# Fitting a nanobody to a helical face of a UPF0033 protein

A surface that mixes exposed nonpolar side chains with charged ones poses a double problem: a binder has to cover the greasy parts closely without stripping water from charges it cannot pair. The target here, a UPF0033 domain-containing protein from Sulfolobaceae, presents such a surface. Its mostly helical site sets methionine, isoleucine and tryptophan beside arginine, lysine and glutamate.

Target sequence: MKVIKTNEVCPVVILKVMREWRTVSGEEELMVRTPWEAVTQELEKWCNETGNQYLGYTKENGEFVIRLKLRR

Starting nanobody (VHH): EVQLVESGGGLVQPGGSLTLSCAASGSISDILLMAWYRQAPGKKRELVAGIMNSRFTIYMDSVKGRFTISRDNAKNSVYLQMNSLRAEDTAVYYCAAFPWSPDEPDYWGQGTLVTVSS

The predicted pose of the binder on its target:
């Protein structure tokens, strides 16, 4: 499972997830760790538009821990 | 390979509008994300907006509500409509293409200058 941990703003995080997606073979789980709640909402929208699976998030020590299942 | 050529830059007053165009030398239908970046003097190049398709676009907060990115695969072109321009929007604007295939490099244009000044 790959992990993206970043303090970057939401659009940059989405770009990083899209770059990771293009390297997926079959199915891969991705974890995103971010302080920004907006990333949780935008990644859910992104998953809905792309057919990737949004697995939800948990909150740990002021950080959002988001899990996705990426498919090609 | 894809070559990208930006146009539409120029001098504009604060509050004004410009449309930037990016013409690709080949098909962009295999491009995952088309994007606009900008670089002001003395600053790092920053993402402005990106488009995967008409239903998914991304914008930096500083331009959200003022800029609109669009993509026309049939014309191999990407556009940035810039409204309510401010002095801080002054930069060289670059078109970028991020291919779907991980084996292809990212593609970048040479840039078009936008100056917002009284």
């Amino acid at each position: 499972m790959k992990v993206i941990k970043t303090n970057e703003v939401c659009p940059v995080v989405i770009l990083k997830v899209m770059r990771e997606w293009r390297t997926v073979s079959g199915e891969e789980e991705l974890m995103v760790r971010t302080p920004w709640e907006a990333v949780t909402q935008e990644l859910e929208k992104w998953c809905n538009e792309t057919g990737n699976q949004y697995l939800g998030y948990t909150k740990e020590n002021g950080e959002f821990v988001i899990r996705l299942k990426l498919r090609r | 390979e894809v070559q990208l050529v930006e146009s539409g830059g120029g001098l504009v007053q604060p509050g004004g509008s410009l449309t930037l165009s990016c013409a690709a030398s080949g098909s962009i239908s295999d491009i995952l994300l088309m994007a606009w970046y900008r670089q002001a003097p003395g600053k790092k190049r920053e993402l402005v907006a990106g488009i995967m398709n008409s239903r998914f676009t991304i914008y930096m907060d500083s331009v959200k509500g003022r800029f609109t990115i669009s993509r026309d695969n049939a014309k191999n072109s990407v556009y940035l409509q810039m409204n309510s321009l401010r002095a801080e929007d002054t930069a060289v604007y670059y078109c970028a293409a991020f291919p779907w295939s991980p084996d292809e490099p990212d593609y970048w244009g040479q840039g078009t200058l936008v100056t917002v000044s009284s």

Every structure and outcome described here is computed, and none rests on a binding measurement. Residues are numbered sequentially along each chain, with no antibody numbering scheme. Each design adds substitutions to the running best, initially the starting nanobody, and is compared with it. CDR1, CDR2 and CDR3 are the binder's variable loops.

## CDR1 and the patch around target M18

The design L32R+P102V is a far poorer predicted binder. In the running best, CDR1 residue L32 lies against target M18, W21 and R22, while P102 in CDR3 only grazes target R22 and T23. The variant has no reliable bound structure, so any explanation is an inference, but arginine would bring positive charge onto nonpolar surface beside another arginine.

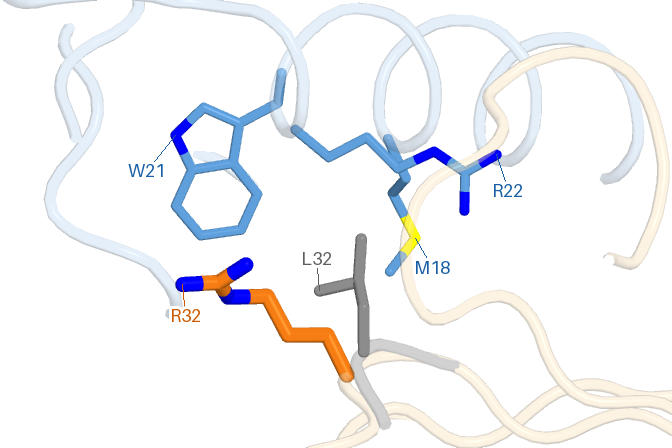
L32R is overlaid on the running best's pose near target M18, W21 and R22, with the old side chain gray, the new one orange and target residues blue. Only one of the repeated predictions is pictured each time, with dashes for its possible hydrogen bonds; some don't hold up in repeat predictions, and the text doesn't count them.

With L32M+M52L, predicted binding is about unchanged, and the start remains the running best. Binder M32 keeps leucine's contacts with target M18, W21 and R22. In CDR2, L52 still meets target M18 but loses target T50, while binder E104 gains a backbone hydrogen bond to target R22. Exchanging similarly sized nonpolar side chains seems tolerable here.

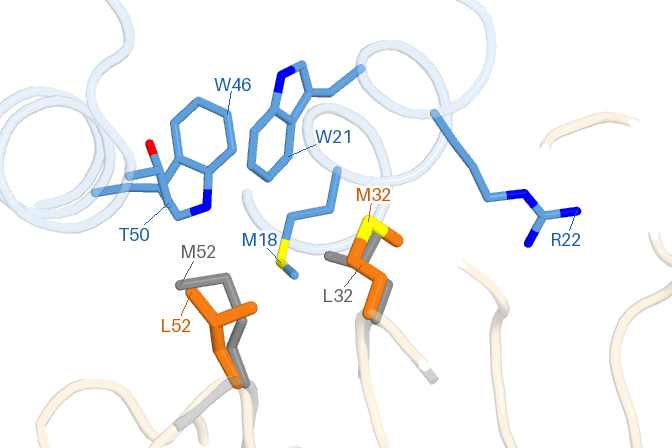
L32M+M52L is shown with target M18, W21, R22, W46 and T50.

L32R+F98L makes a much poorer predicted binder. Besides altering L32, it removes a CDR3 ring that rests on target L15 and R19, and the new contacts cannot be assigned. Both designs containing L32R fare badly, which casts suspicion on the arginine, although neither tests it alone.

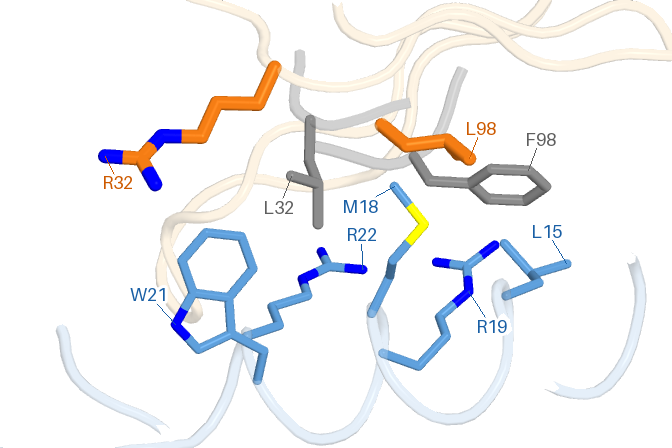
L32R+F98L appears beside target L15, M18, R19, W21 and R22.

## CDR2 and the surface around target W46

Substituting F56I+P102Q gives a far poorer predicted binder. Binder F56 spreads its ring across target I14, K45, W46 and E49, whereas P102 is peripheral. The variant's placement is uncertain, but a short, branched isoleucine plausibly cannot cover the same area. Even lysine and glutamate offer a ring some packing surface, through the carbon chains beneath their charged tips.

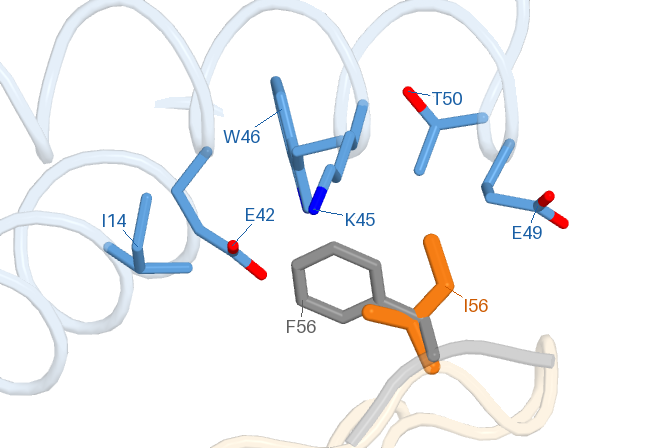
F56I is overlaid on the running best's pose among target I14, K45, W46 and E49.

The pair M52H+Y59V is also a much poorer predicted binder. Binder M52 reaches target M18 and T50, while Y59 merely brushes target P11. No dependable complex emerges for the variant. Histidine is more polar and less pliable than methionine and may suit this spot badly, though losing the tyrosine could also unsettle the nanobody itself.

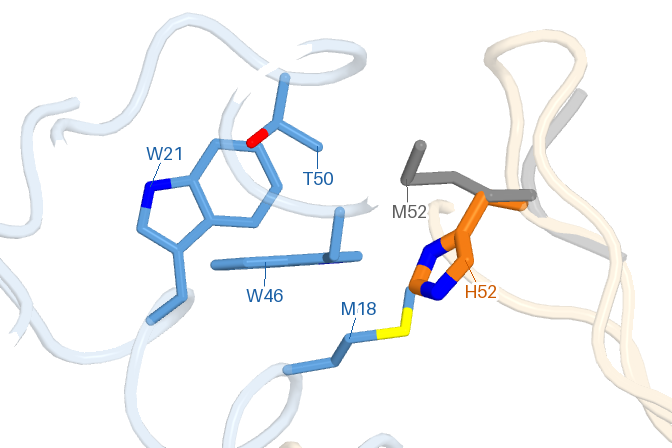
M52H is placed on the earlier pose beside target M18, W21, W46 and T50.

R55S+F56N yields a far poorer predicted binder. In the running best, R55 forms a salt bridge with target E49, which the neighbouring F56 ring also touches. Serine has no charge to offer, and asparagine replaces a broad nonpolar face with a small amide. Either loss could matter, and the variant docks too uncertainly to show what remains.

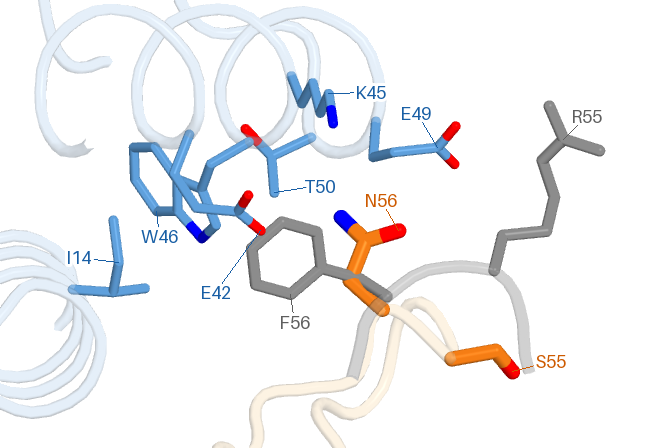
R55S+F56N is set on the earlier pose near target I14, K45, W46 and E49.

With R55Y+F56L, the nanobody is again a much poorer predicted binder, with no settled position on the target. Tyrosine cannot reproduce the salt bridge to target E49, and leucine keeps position 56 nonpolar but removes its ring. Greasiness alone may be insufficient there, although the accompanying substitution prevents a firm conclusion.

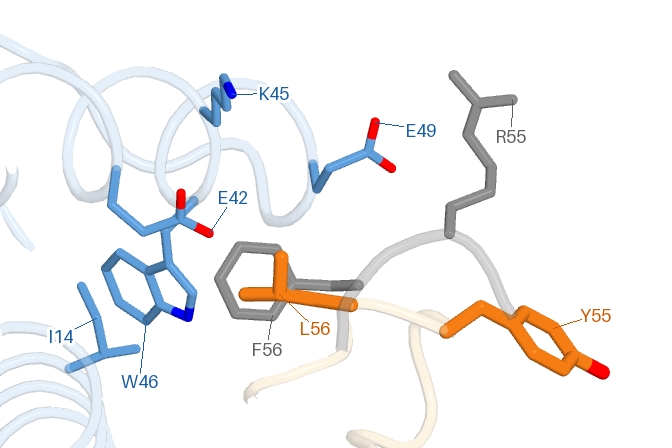
R55Y+F56L is overlaid on the earlier pose with target I14, K45, W46 and E49.

## The charged residues of the site

P99Y+D106M produces a far poorer predicted binder. In CDR3, P99 makes a backbone hydrogen bond to target R22, and D106 forms salt bridges with target R19 and R22. The variant's contacts are unresolved. Methionine would leave those arginines without their acidic partner, and replacing proline may loosen the backbone that presents the hydrogen bond.

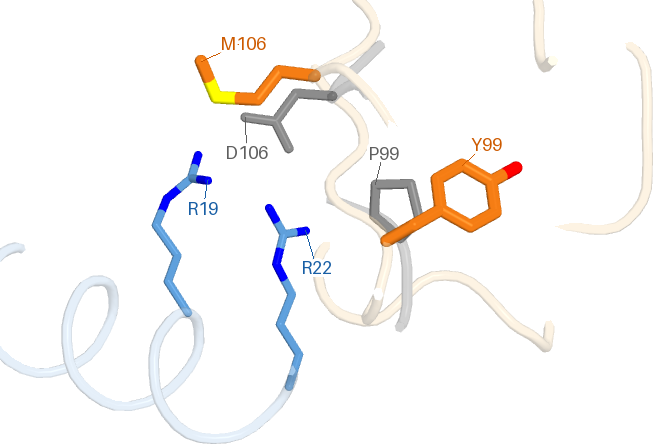
P99Y+D106M is placed on the earlier pose beside target R19 and R22.

The design F56T+D106E is a much poorer predicted binder and cannot be placed reliably. Glutamate preserves the charge facing target R19 and R22, though its extra length could shift the pairing. Threonine is the more drastic chemical change, offering little to replace the ring against target I14 and W46, so it is the likelier cause.

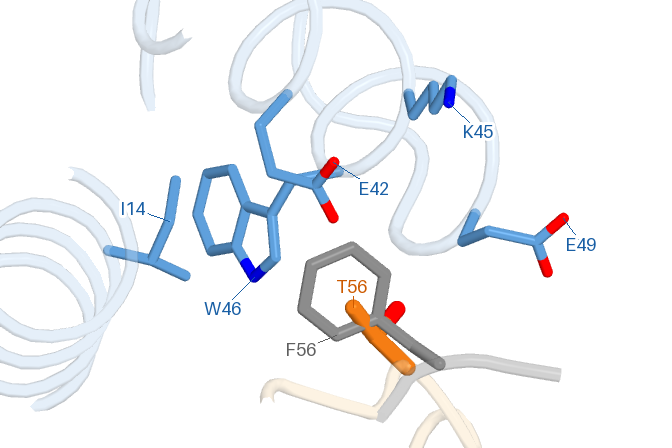
F56T is set on the earlier pose among target I14, K45, W46 and E49.

M52P+R55E is a poorer predicted binder. Proline lacks methionine's reach toward target M18 and T50 and constrains the CDR2 backbone, while glutamate puts a like charge beside target E49. Both seem unfavourable, but with no trustworthy complex, the contacts do not explain why this drop is milder than the preceding ones.

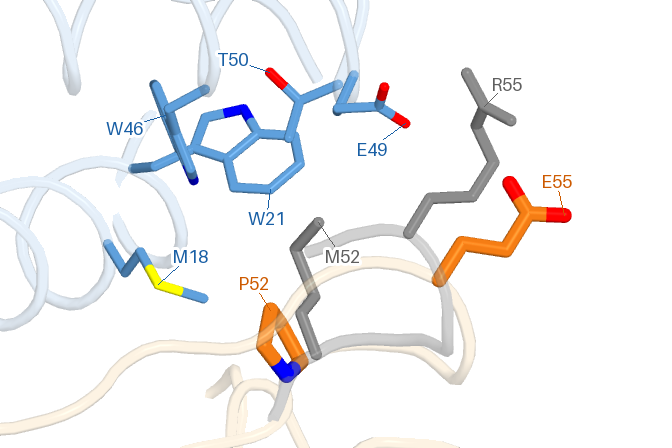
M52P+R55E is overlaid on the earlier pose near target M18, W21, W46, E49 and T50.

Combining P99E+P102W gives a far poorer predicted binder. Both binder prolines lie near target R22, so a glutamate might look attractive, yet the variant finds no convincing bound arrangement. Proline restricts backbone rotation, and removing both may cost CDR3 more in shape than a new charge or large ring can return.

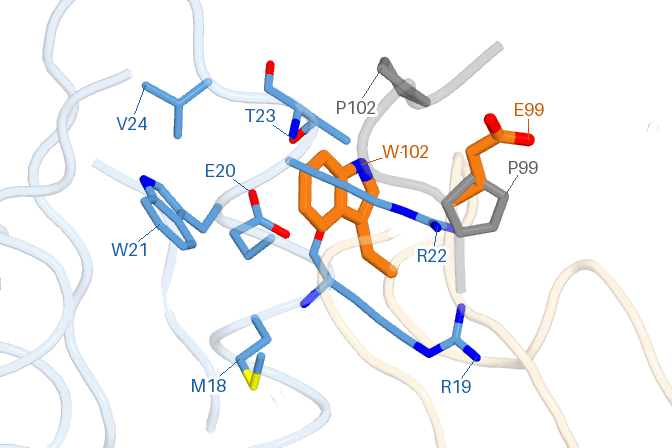
P99E+P102W is placed on the earlier pose along target residues M18 through V24.

## Nonpolar contacts across the loops

L33Y+F56M makes a much poorer predicted binder. CDR1 residue L33 sits against target M18, which binder L32 and M52 also touch, so a bulky tyrosine may crowd the area. Methionine at 56 is nonpolar but lacks phenylalanine's flat, rigid face. The modelled complex is too uncertain to distinguish these possibilities.

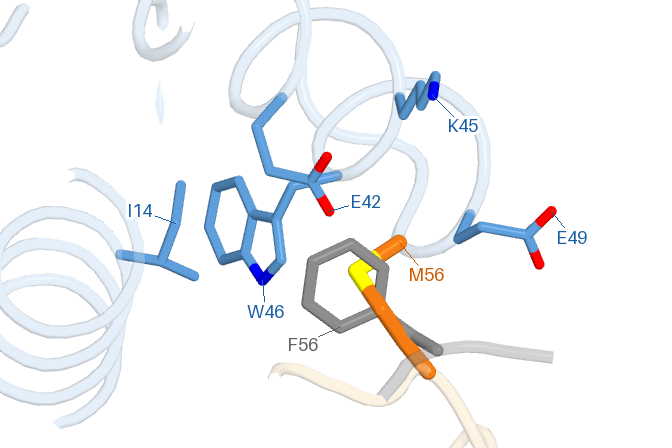
F56M is set on the earlier pose beside target I14, K45, W46 and E49.

With L32F+P102N, the result is a far poorer predicted binder whose contacts cannot be read. Leucine and methionine at binder position 32 both fit against target M18, W21 and R22, but a rigid ring may be too bulky. Loss of the CDR3 proline is another candidate, since every design replacing P102 has fallen sharply.

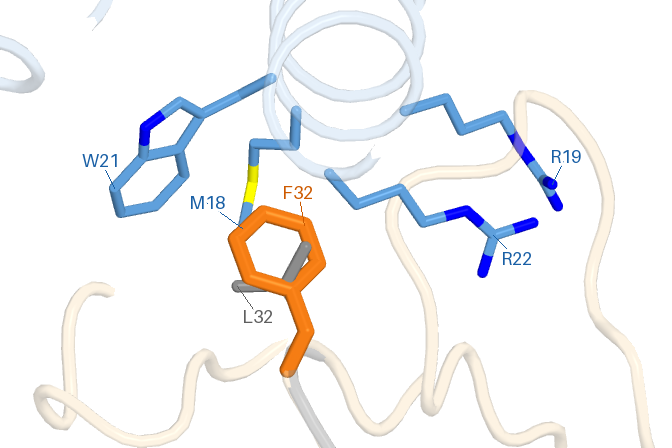
L32F is overlaid on the earlier pose near target M18, R19, W21 and R22.

F56V+F98A is likewise a much poorer predicted binder. It shrinks side chains in separate loops, removing the CDR2 ring from target I14 and W46 and the CDR3 ring from target L15 and R19. No clear binding mode remains. Lost packing is a reasonable explanation, but this pair cannot show whether both rings are needed.

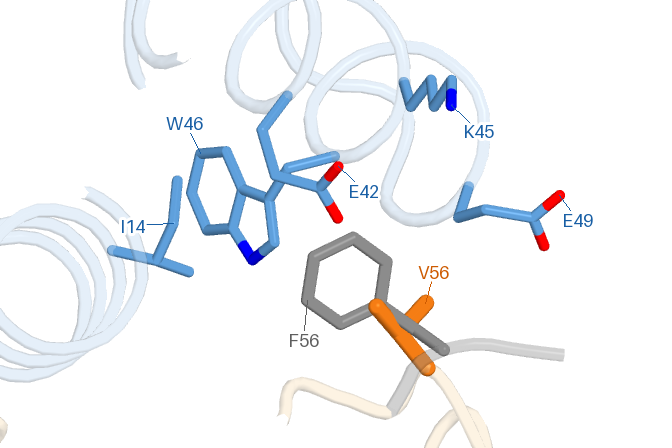
F56V is placed on the earlier pose among target I14, K45, W46 and E49.

## CDR2 and its neighbours

R55P+P99A yields a far poorer predicted binder. It removes the charge that pairs with target E49 and alters the residue whose backbone bonds to target R22. The variant's orientation is undetermined. Adding a proline to CDR2 while taking one from CDR3 could distort either loop, so the salt bridge need not be the cause.

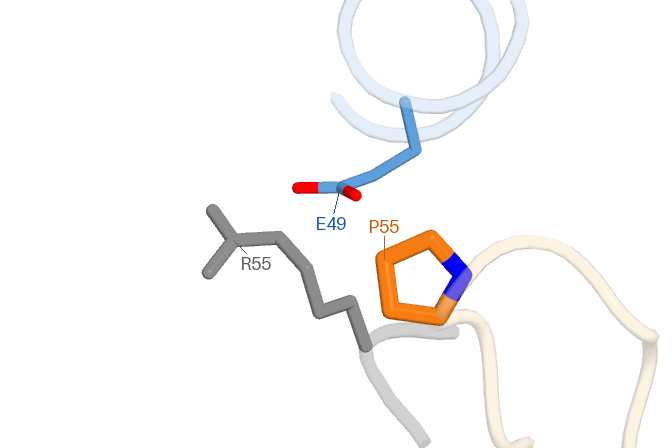
R55P is set on the earlier pose beside target E49.

S54N+F98I is a far better predicted binder and becomes the running best. Neither serine nor asparagine at binder position 54 holds a steady target contact in this comparison. Binder I98 keeps phenylalanine's contact with target R19 but gives up target L15. Elsewhere, binder M52 gains contact with target W21, and binder D106 loses its salt bridge to target R22. The smaller residue at 98 may let the nanobody settle differently, but the contacts do not readily explain so large a gain, and neither substitution can take sole credit.

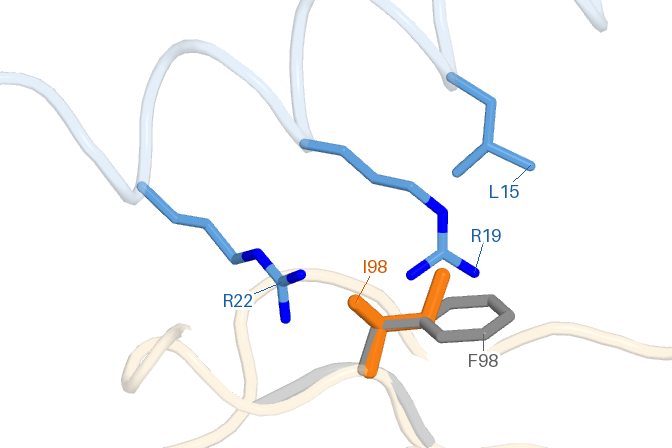
F98I is shown with target L15, R19 and R22.

Adding R55G+Y59L gives a better predicted binder, and both substitutions join S54N+F98I in the running best. Binder R55 already lacks a steady target contact at this stage, and glycine makes none. L59 skims target P11 just as tyrosine does, while the adjacent framework residue M60 gains contact with target V12. The benefit may be indirect, with glycine easing a backbone turn or leucine letting its neighbour shift.

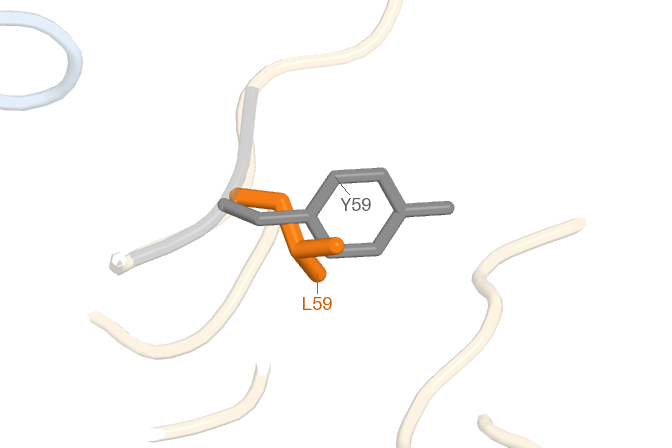
Y59L is shown with no target residue close enough to be drawn.

F56W+I58F is a much poorer predicted binder than this running best. Binder W56 retains target I14, M18, W46 and E49 and adds a hydrogen bond to E49, but loses target K45. Binder F58 keeps target P11 while losing target I14, and binder M60 parts from target V9. Two enlarged neighbours may spoil the close fit, and the new hydrogen bond does not appear to compensate.

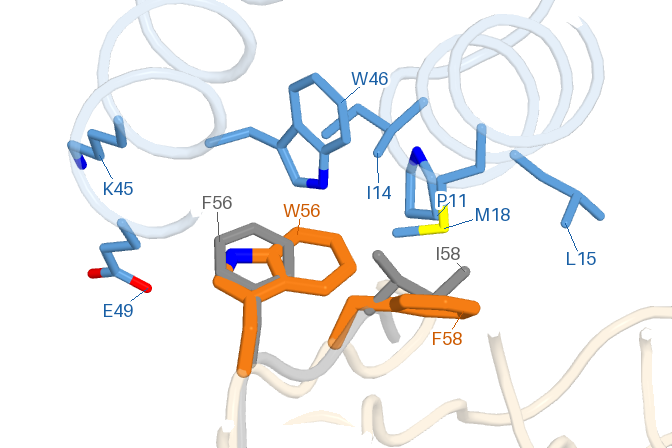
F56W+I58F appears among target P11, I14, M18, K45, W46 and E49.

The design L32V+F56L is a far poorer predicted binder, leaving the running best unchanged. Valine shortens the side chain facing target M18, W21 and R22, and leucine replaces the ring spanning target I14, M18, K45, W46 and E49. The variant has no reliable placement, but thinner packing around target M18 is a plausible cause.

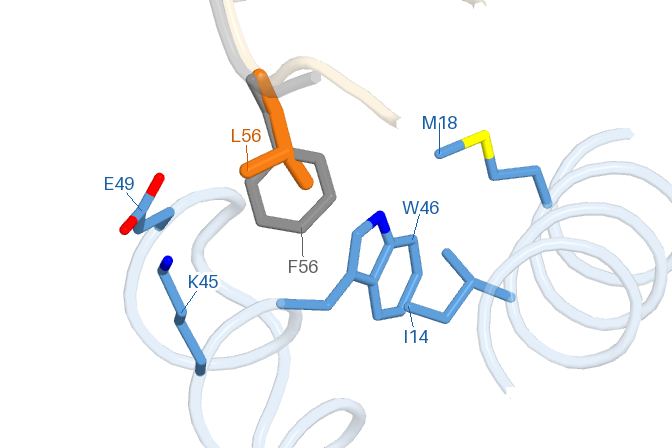
F56L is overlaid on the earlier pose near target I14, M18, K45, W46 and E49.

## The whole interface

The best design overall carries S54N+R55G+Y59L+F98I. It is a far better predicted binder than the start, and its interface is modelled with confidence.

Its sequence: EVQLVESGGGLVQPGGSLTLSCAASGSISDILLMAWYRQAPGKKRELVAGIMNNGFTILMDSVKGRFTISRDNAKNSVYLQMNSLRAEDTAVYYCAAIPWSPDEPDYWGQGTLVTVSS

In this complex, binder N54 forms a hydrogen bond to the backbone of target E49, and binder P102 rests against target R22 and T23.

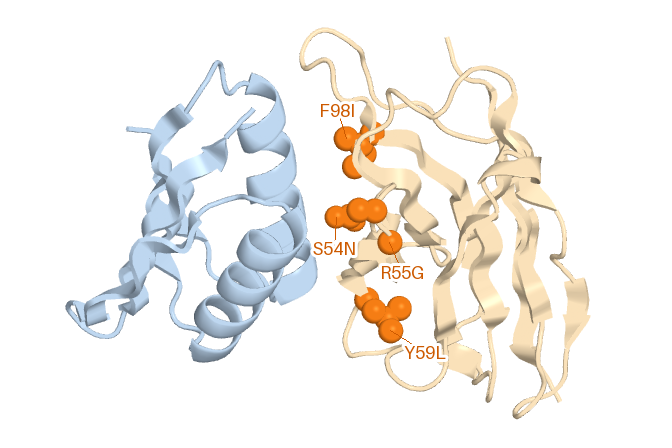
The whole final complex shows the target in pale blue and the binder in pale orange, with side chains that differ from the start as orange spheres.

The predictions favor a closely fitted nonpolar centre. Medium-sized hydrophobic side chains at binder positions 32, 33 and 52 gather around target M18, with leucine or methionine tolerated at 32 and 52. Phenylalanine at 56 covers the surface by target I14 and W46, and every design replacing it is a much poorer predicted binder. Binder L47, I58 and M60 extend the nonpolar cover around target P11.

Along the target's arginines, the predictions favor keeping CDR3's P99, W100 and P102 beside target R22 and the acidic D106 opposite target R19. Isoleucine serves at binder position 98 alongside asparagine at 54, as does glycine at 55 alongside leucine at 59, so neither a ring at 98 nor a salt bridge to target E49 appears necessary.

Because the substitutions come in pairs, advice on single positions remains an inference. With that limit, the predictions argue against charge or a marked size change at 32, histidine or proline at 52, extra bulk at 33 or 58, any of the tested replacements for F56, and removal of the CDR3 prolines that face the target.